Side-chain recognition between a nanobody and a sigma 54 modulation protein

The target is the sigma 54 modulation protein / S30EA ribosomal protein of an unclassified Candidatus Accumulibacter, possibly a single domain of it: MRMKIQIQIQVISLPRAAALRRHASAQIKAALLRFPDIVESVSVQLSDITGPDRGGVDKLCRTVIRFRHSALWLIEELGSDMHQVIDRAANRVQECVSRQASCRPT

The starting binder is a nanobody: QVQLQESGGGLVQPGGSLRLSCAASGSIGRIYYNGWYRQTPGNQRELVATILADGRTAYADSLKGRFTISRENAENTVYLQMNSLKPEDTAIYYCKYETITGFAFLKDYWGQGTQVTVSS

Computed backbone of the complex, before any changes:
């Protein structure tokens, strides 16, 4: 029986939440594709930490990876464009998962 | 089952300084995100400062340069140093901790608040 990876994406006070959720989900799924058996869950929180009229570098993506052996990894990306922030976070997720997987076959 | 206690508030004259503290207690997992928020009557809570797990900080632009957030991990305590205080900084200040419980759920904890009053 195949183990499912639970992916949860929360968008907090951002416009176009459905589009952001879809983009983040696609990027996270792609990041996990090559190593589906070692990750139990991924939780993503997307937020604007200073509010819409404040400007600056204020888009935050927090990603928590739970591996099946109970290790937890927190990845935080901060920037001015939420799509770019999501993409950087997904790249770091892929790197994190790849490093964890490469330590296992001995 | 995390409790947060803010302290360090009070009455101060314009141009003065205060240092707020927020100590976490109770049975907790890991705390990854710390922030300070403030609220005036009739308004929403607004971000003042945040410190990320890797130590990067972010501030509301109007407060940049006057306030500094820091964290002491060994004591589960986050600080807000507030300098050059102005009457518009008068508010209830809240700390926020975010932690992971169960299956990687992000859980927010809020303090009870500490009053800061800046008046001549």

The site is a face of target strands with adjoining loops, where hydrophobic L60, V64, L72 and L74 lie among polar S43 and Q45 and charged R62, R66 and E76. All three nanobody CDR loops meet this face, while framework residues reach target I49, T50 and R54. Numbering is sequential along each chain and follows no antibody scheme. Every structure and outcome here is computed, and none has been checked by experiment.

The first variant combines Y33R, L52G, F103Y and L106V and underperforms in silico, so the start remains the running best. It yields no reliable bound model. Plausibly, arginine at CDR1 position 33 is repelled by target R62, on which the tyrosine rests, and glycine in CDR2 gives up leucine's contact with target L60 and E76.

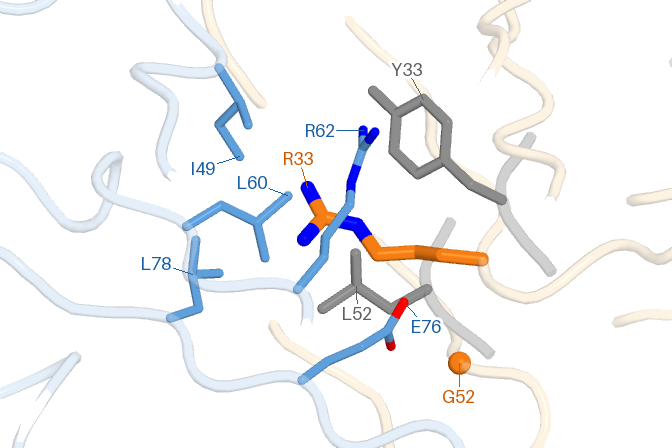
Y33R and L52G near target L60, R62 and E76, with old side chains gray, new ones orange and target residues blue. In every panel, a dashed line is a polar contact in that particular model; the description keeps to bonds found in a majority of the models.

Y33W alone is predicted to boost binding and becomes the running best. Tyrosine lies only against target R62, whereas tryptophan also reaches L74 and E76 and hydrogen-bonds to the latter. The broad indole appears well suited to covering an arginine and a leucine together.

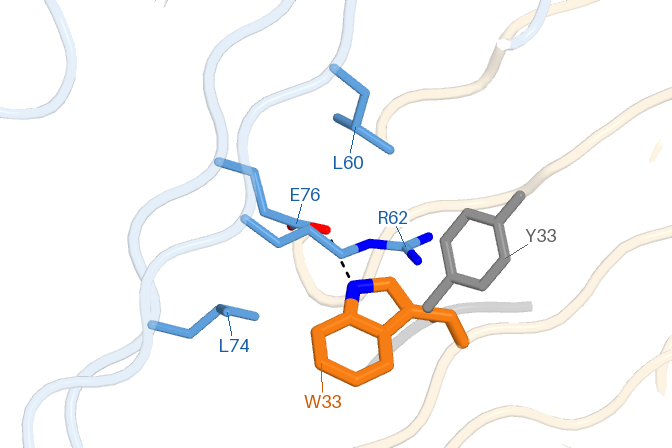
Y33W with target R62, L74 and E76.

Adding A104G and L106F in CDR3 is predicted to be strongly beneficial, and both are kept. Leucine meets only target Q45, but phenylalanine spreads across S43, V44, Q45, R62 and V64. Glycine makes a backbone hydrogen bond to target S43, which alanine only grazes in the preceding design. The loop probably seats more closely, though the two contributions cannot be separated.

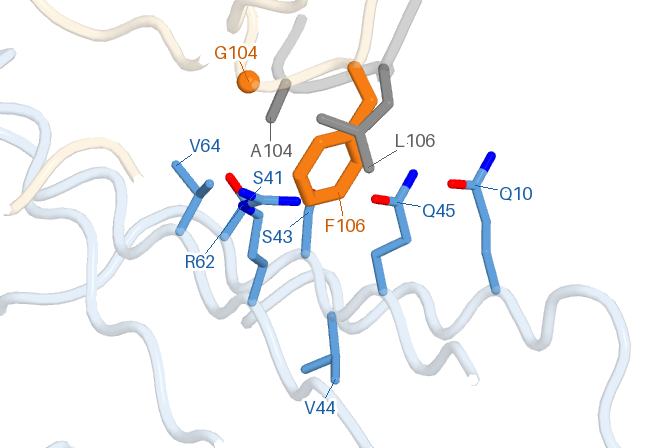
A104G and L106F with target S43, V44, Q45, R62 and V64.

A53Y with I100Y is predicted to be severely deleterious and is dropped. In the running best, binder A53 hydrogen-bonds through its backbone to target E76, and binder I100 rests on target V64. With two tyrosines the model finds no convincing placement, perhaps for lack of room.

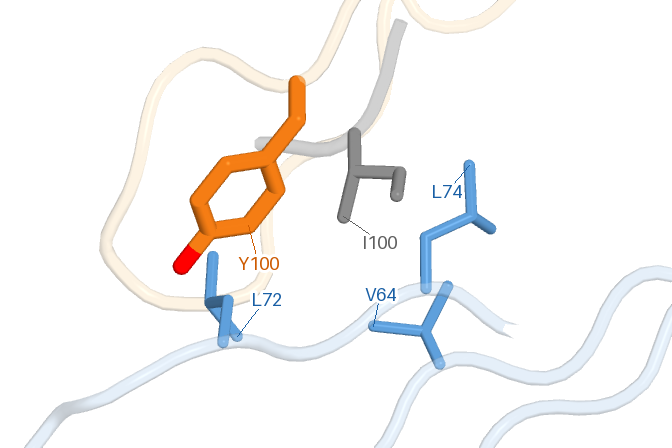
I100Y, laid onto the earlier design's pose, near target V64, L72 and L74.

The variant carrying D54S and I100W underperforms in silico and is set aside. Serine replaces a repulsion from target E76 with a hydrogen bond. Tryptophan keeps target V64 and adds S43, R66 and L72, while binder R56 loses its hydrogen bond to the target E76 backbone. These mostly attractive contacts do not explain the decline.

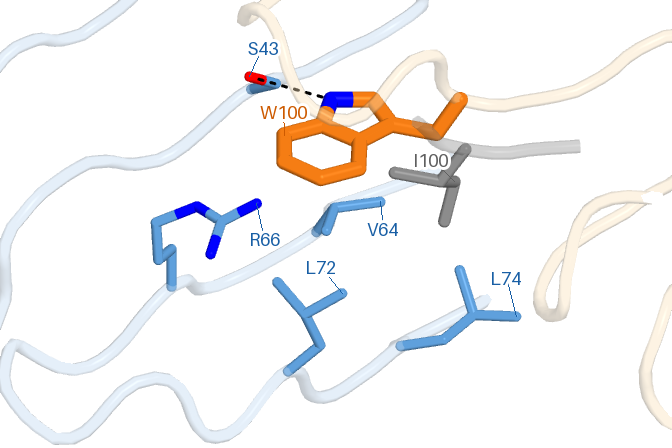
I100W with target S43, V64, R66 and L72.

L52V and F105V together are predicted to diminish binding sharply, and neither is retained. The shorter residue at 52 still touches target E76 but no longer reaches L60, and valine at 105 only brushes target Q8, where the phenylalanine ring lies. Lost packing is a likely cause.

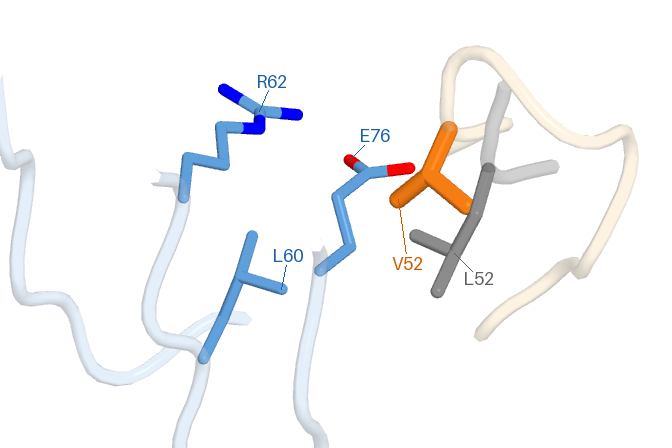
L52V near target L60, R62 and E76.

Y59F with G102R is predicted to be neutral, leaving the running best in place. Either ring at binder position 59 merely skims target T50. Arginine at 102, like glycine, has only glancing contact with target R66, and adds a similarly faint one with L72.

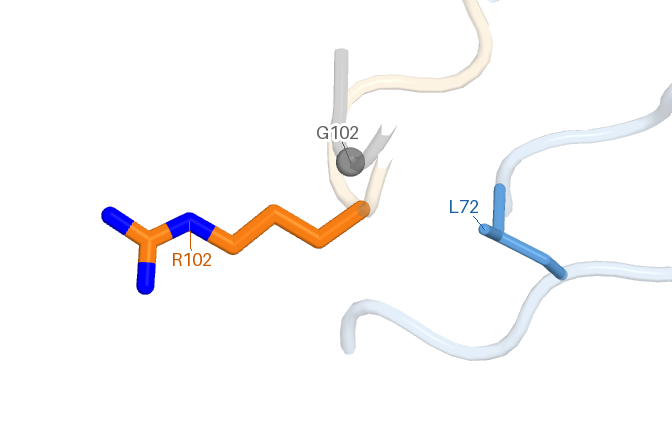
G102R near target L72.

Paired with I100V, G102R outperforms in silico, and this variant becomes the running best. Valine covers target V64 as isoleucine does, and the arginine stays peripheral. Comparison with the previous variant points toward the smaller side chain at 100, although the contacts show no clear reason for the gain.

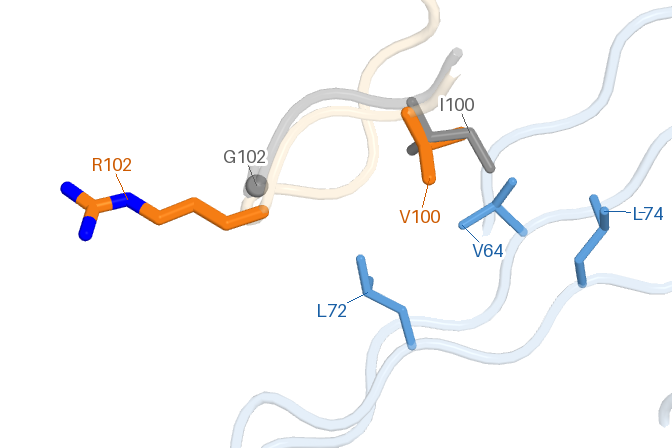
I100V and G102R with target V64, L72 and L74.

W33E with the reversion V100I is predicted to be highly deleterious and is rejected. No dependable complex emerges. Since isoleucine is tolerated in earlier designs, suspicion falls on the glutamate, which removes the ring covering target R62 and L74 and brings negative charge near target E76.

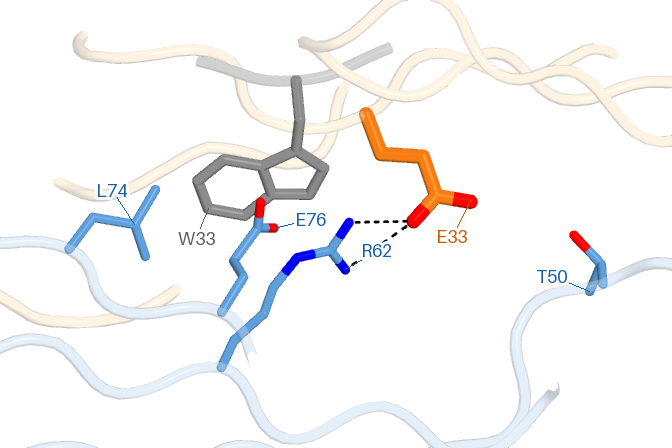
W33E near target R62, L74 and E76.

On its own, G104E is predicted to diminish binding greatly, so glycine stays. The backbone hydrogen bond to target S43 disappears, the glutamate only grazes R66, and binder F106 also loses S43. New salt bridges, from binder E98 to target R62 and binder R102 to target E40, do not compensate. The loop seems to need a very small residue here.

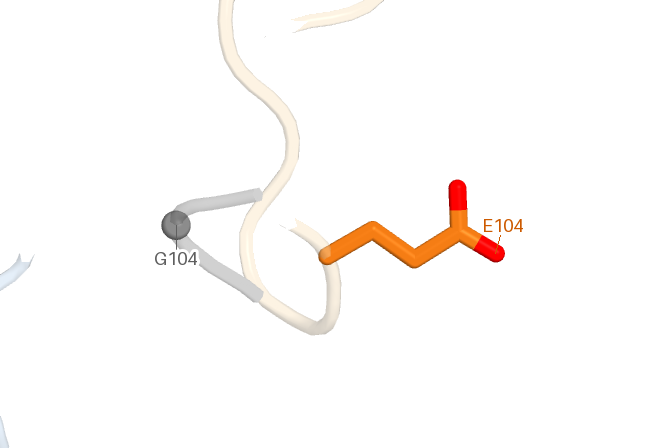
G104E, with the old binder laid onto the new pose and no target residue close enough to draw.

The combination of D54S, A58I, F105E and D108E outperforms in silico and is carried forward whole. Isoleucine in CDR2 packs against target I49 and L78, which alanine scarcely reaches. Serine keeps the backbone hydrogen bond to target E76 without aspartate's repulsion. Neither new glutamate holds a steady contact, so position 105 gives up target Q8. The CDR2 changes offer the likeliest explanation, but neither is tested alone.

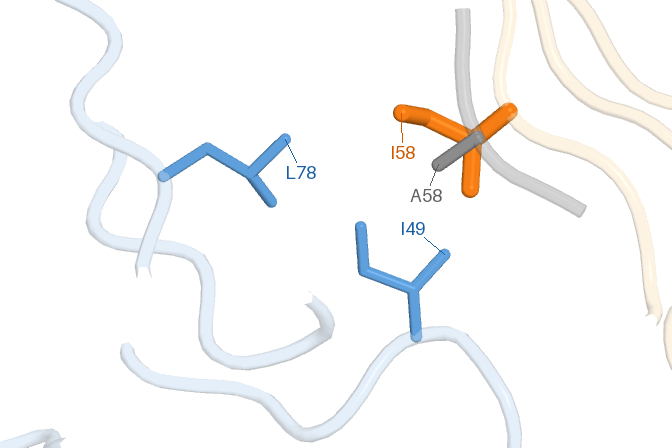
A58I with target I49 and L78.

L52F with A53I underperforms badly in silico and is discarded. Phenylalanine keeps target L60 and adds E76 and L78, and isoleucine meets L74. However, binder positions 53 and 54 both lose their backbone hydrogen bonds to target E76, suggesting that the added bulk displaces CDR2.

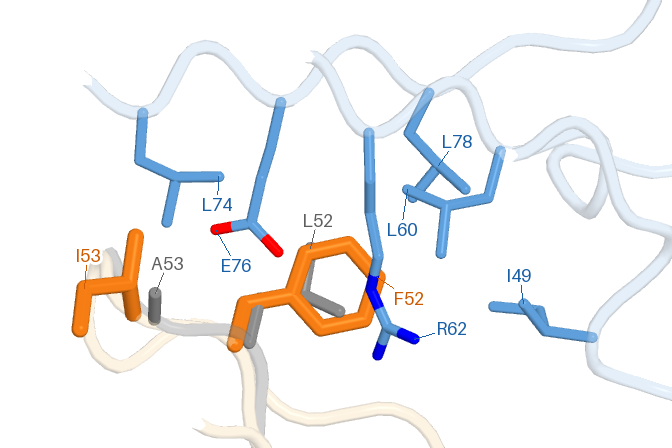
L52F and A53I with target L60, L74, E76 and L78.

T101W and G104V are predicted to be markedly deleterious, and the running best stands. Tryptophan finds no stable partner, where threonine lightly touches target L72. Valine preserves the hydrogen bond to target S43 and adds Q8, but binder F106 loses target V64. As with glutamate, a side chain at 104 may disturb the nearby phenylalanine.

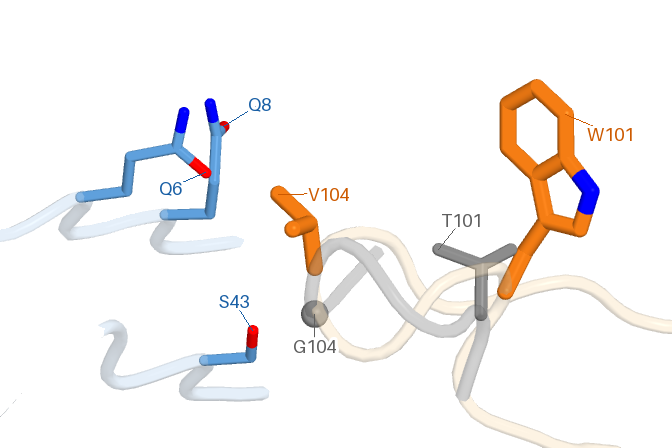
T101W and G104V, with the old binder laid onto the new pose, near target Q6, Q8 and S43.

Combining W33Y and F106P is predicted to diminish binding severely, and the pair is dropped. The model cannot settle on a bound arrangement. Both rings that rest on target R62 are altered at once, and proline may also constrain the CDR3 backbone.

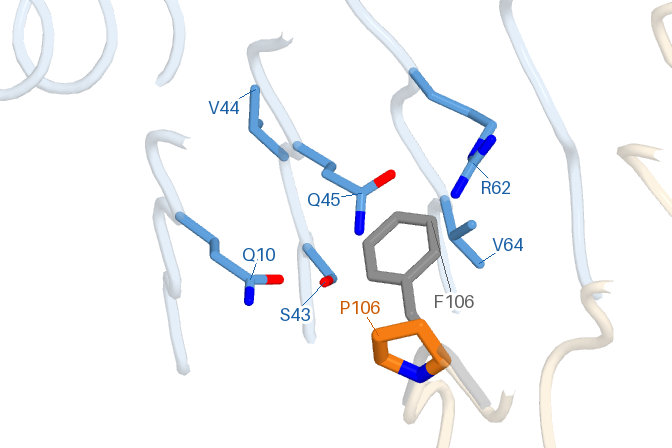
F106P near target S43, Q45, R62 and V64.

A variant with R56N, I58L, F103W and F106L underperforms by a wide margin in silico and is not kept. Leucine at 58 preserves contact with target I49 and L78, and either ring at 103 is marginal. The evident losses are at 56, where asparagine drops arginine's contact with target L78, and at 106, where leucine retains only Q45 from phenylalanine's broad patch.

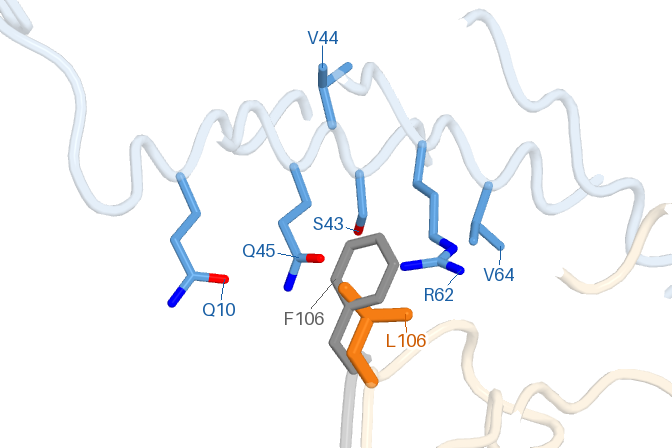
F106L with target S43, Q45, R62 and V64.

A53G, R56T, I58T and F106P are together predicted to be strongly deleterious, and none is adopted. Glycine maintains the backbone hydrogen bond to target E76, but both threonines miss L78, and proline only skims Q10 and Q45. Packing thins in CDR2 and CDR3 alike, which probably accounts for the result.

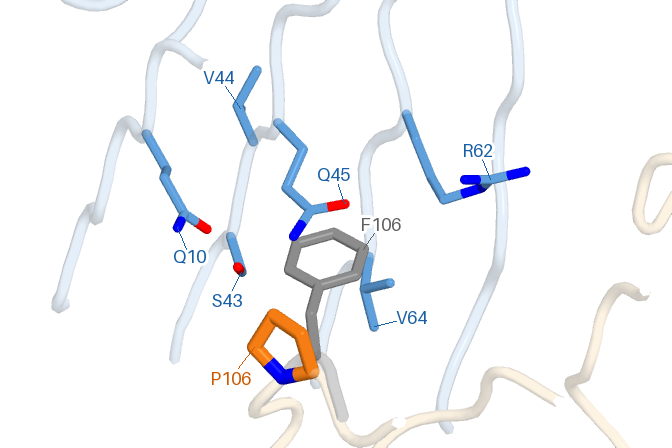
F106P with target Q10, S43, Q45 and V64.

The single change L52K is predicted to diminish binding substantially, so leucine remains. Lysine leaves target L60 for E76, and the whole pose shifts. Binder S54 loses its hydrogen bond to target E76, and binder F106 leaves target R62. Despite the nearby acid, this position appears to call for a hydrophobic side chain of leucine's shape.

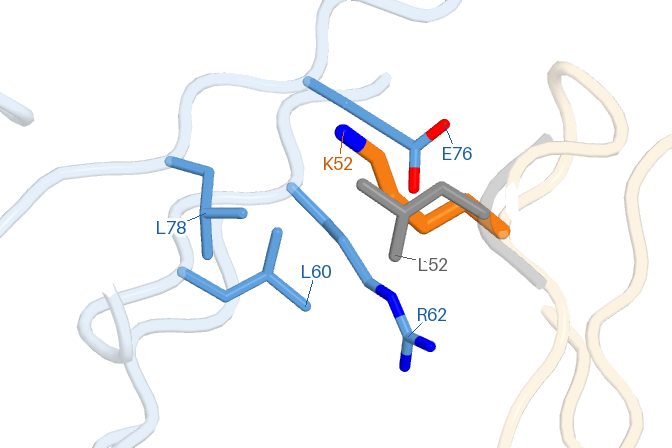
L52K with target L60, R62 and E76.

The best design overall carries Y33W, D54S, A58I, I100V, G102R, A104G, F105E, L106F and D108E. It far outperforms the start in silico, with a confidently modelled interface: QVQLQESGGGLVQPGGSLRLSCAASGSIGRIYWNGWYRQTPGNQRELVATILASGRTIYADSLKGRFTISRENAENTVYLQMNSLKPEDTAIYYCKYETVTRFGEFKEYWGQGTQVTVSS

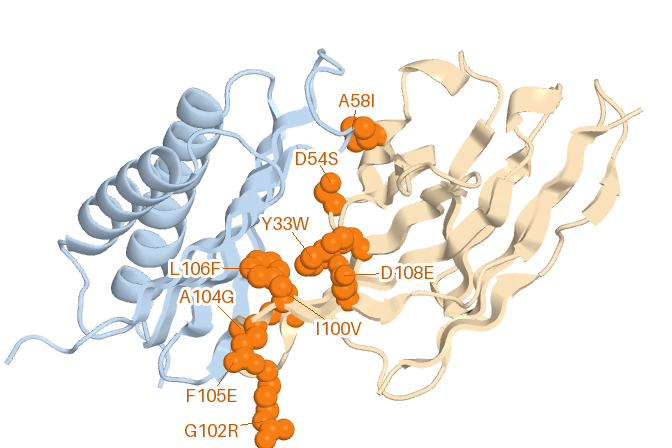
The final complex, with the target pale blue, the binder pale orange and side chains that differ from the start as orange spheres.

For this target, the predictions favor two aromatic anchors on the binder: W33 over target R62 and L74, and F106 across the strand surface from target S43 to V64. They favor aliphatic side chains of matched size, with binder L52 on target L60, I58 on target I49 and L78, and V100 on target V64. Small residues at binder positions 53, 54 and 104 suit the backbone hydrogen bonds to target E76 and S43. At the edges, binder R56 rests on target L78, and framework E46 and L47 meet target R54 and T50.

The predictions disfavor variants with charge at binder positions 33 or 52, bulk at 53, 100 or 104, or a smaller replacement for F106, though many of these changes appear only in combination. Extra contacts do not reliably help, particularly when they come at the expense of the backbone hydrogen bonds or the seating of F106.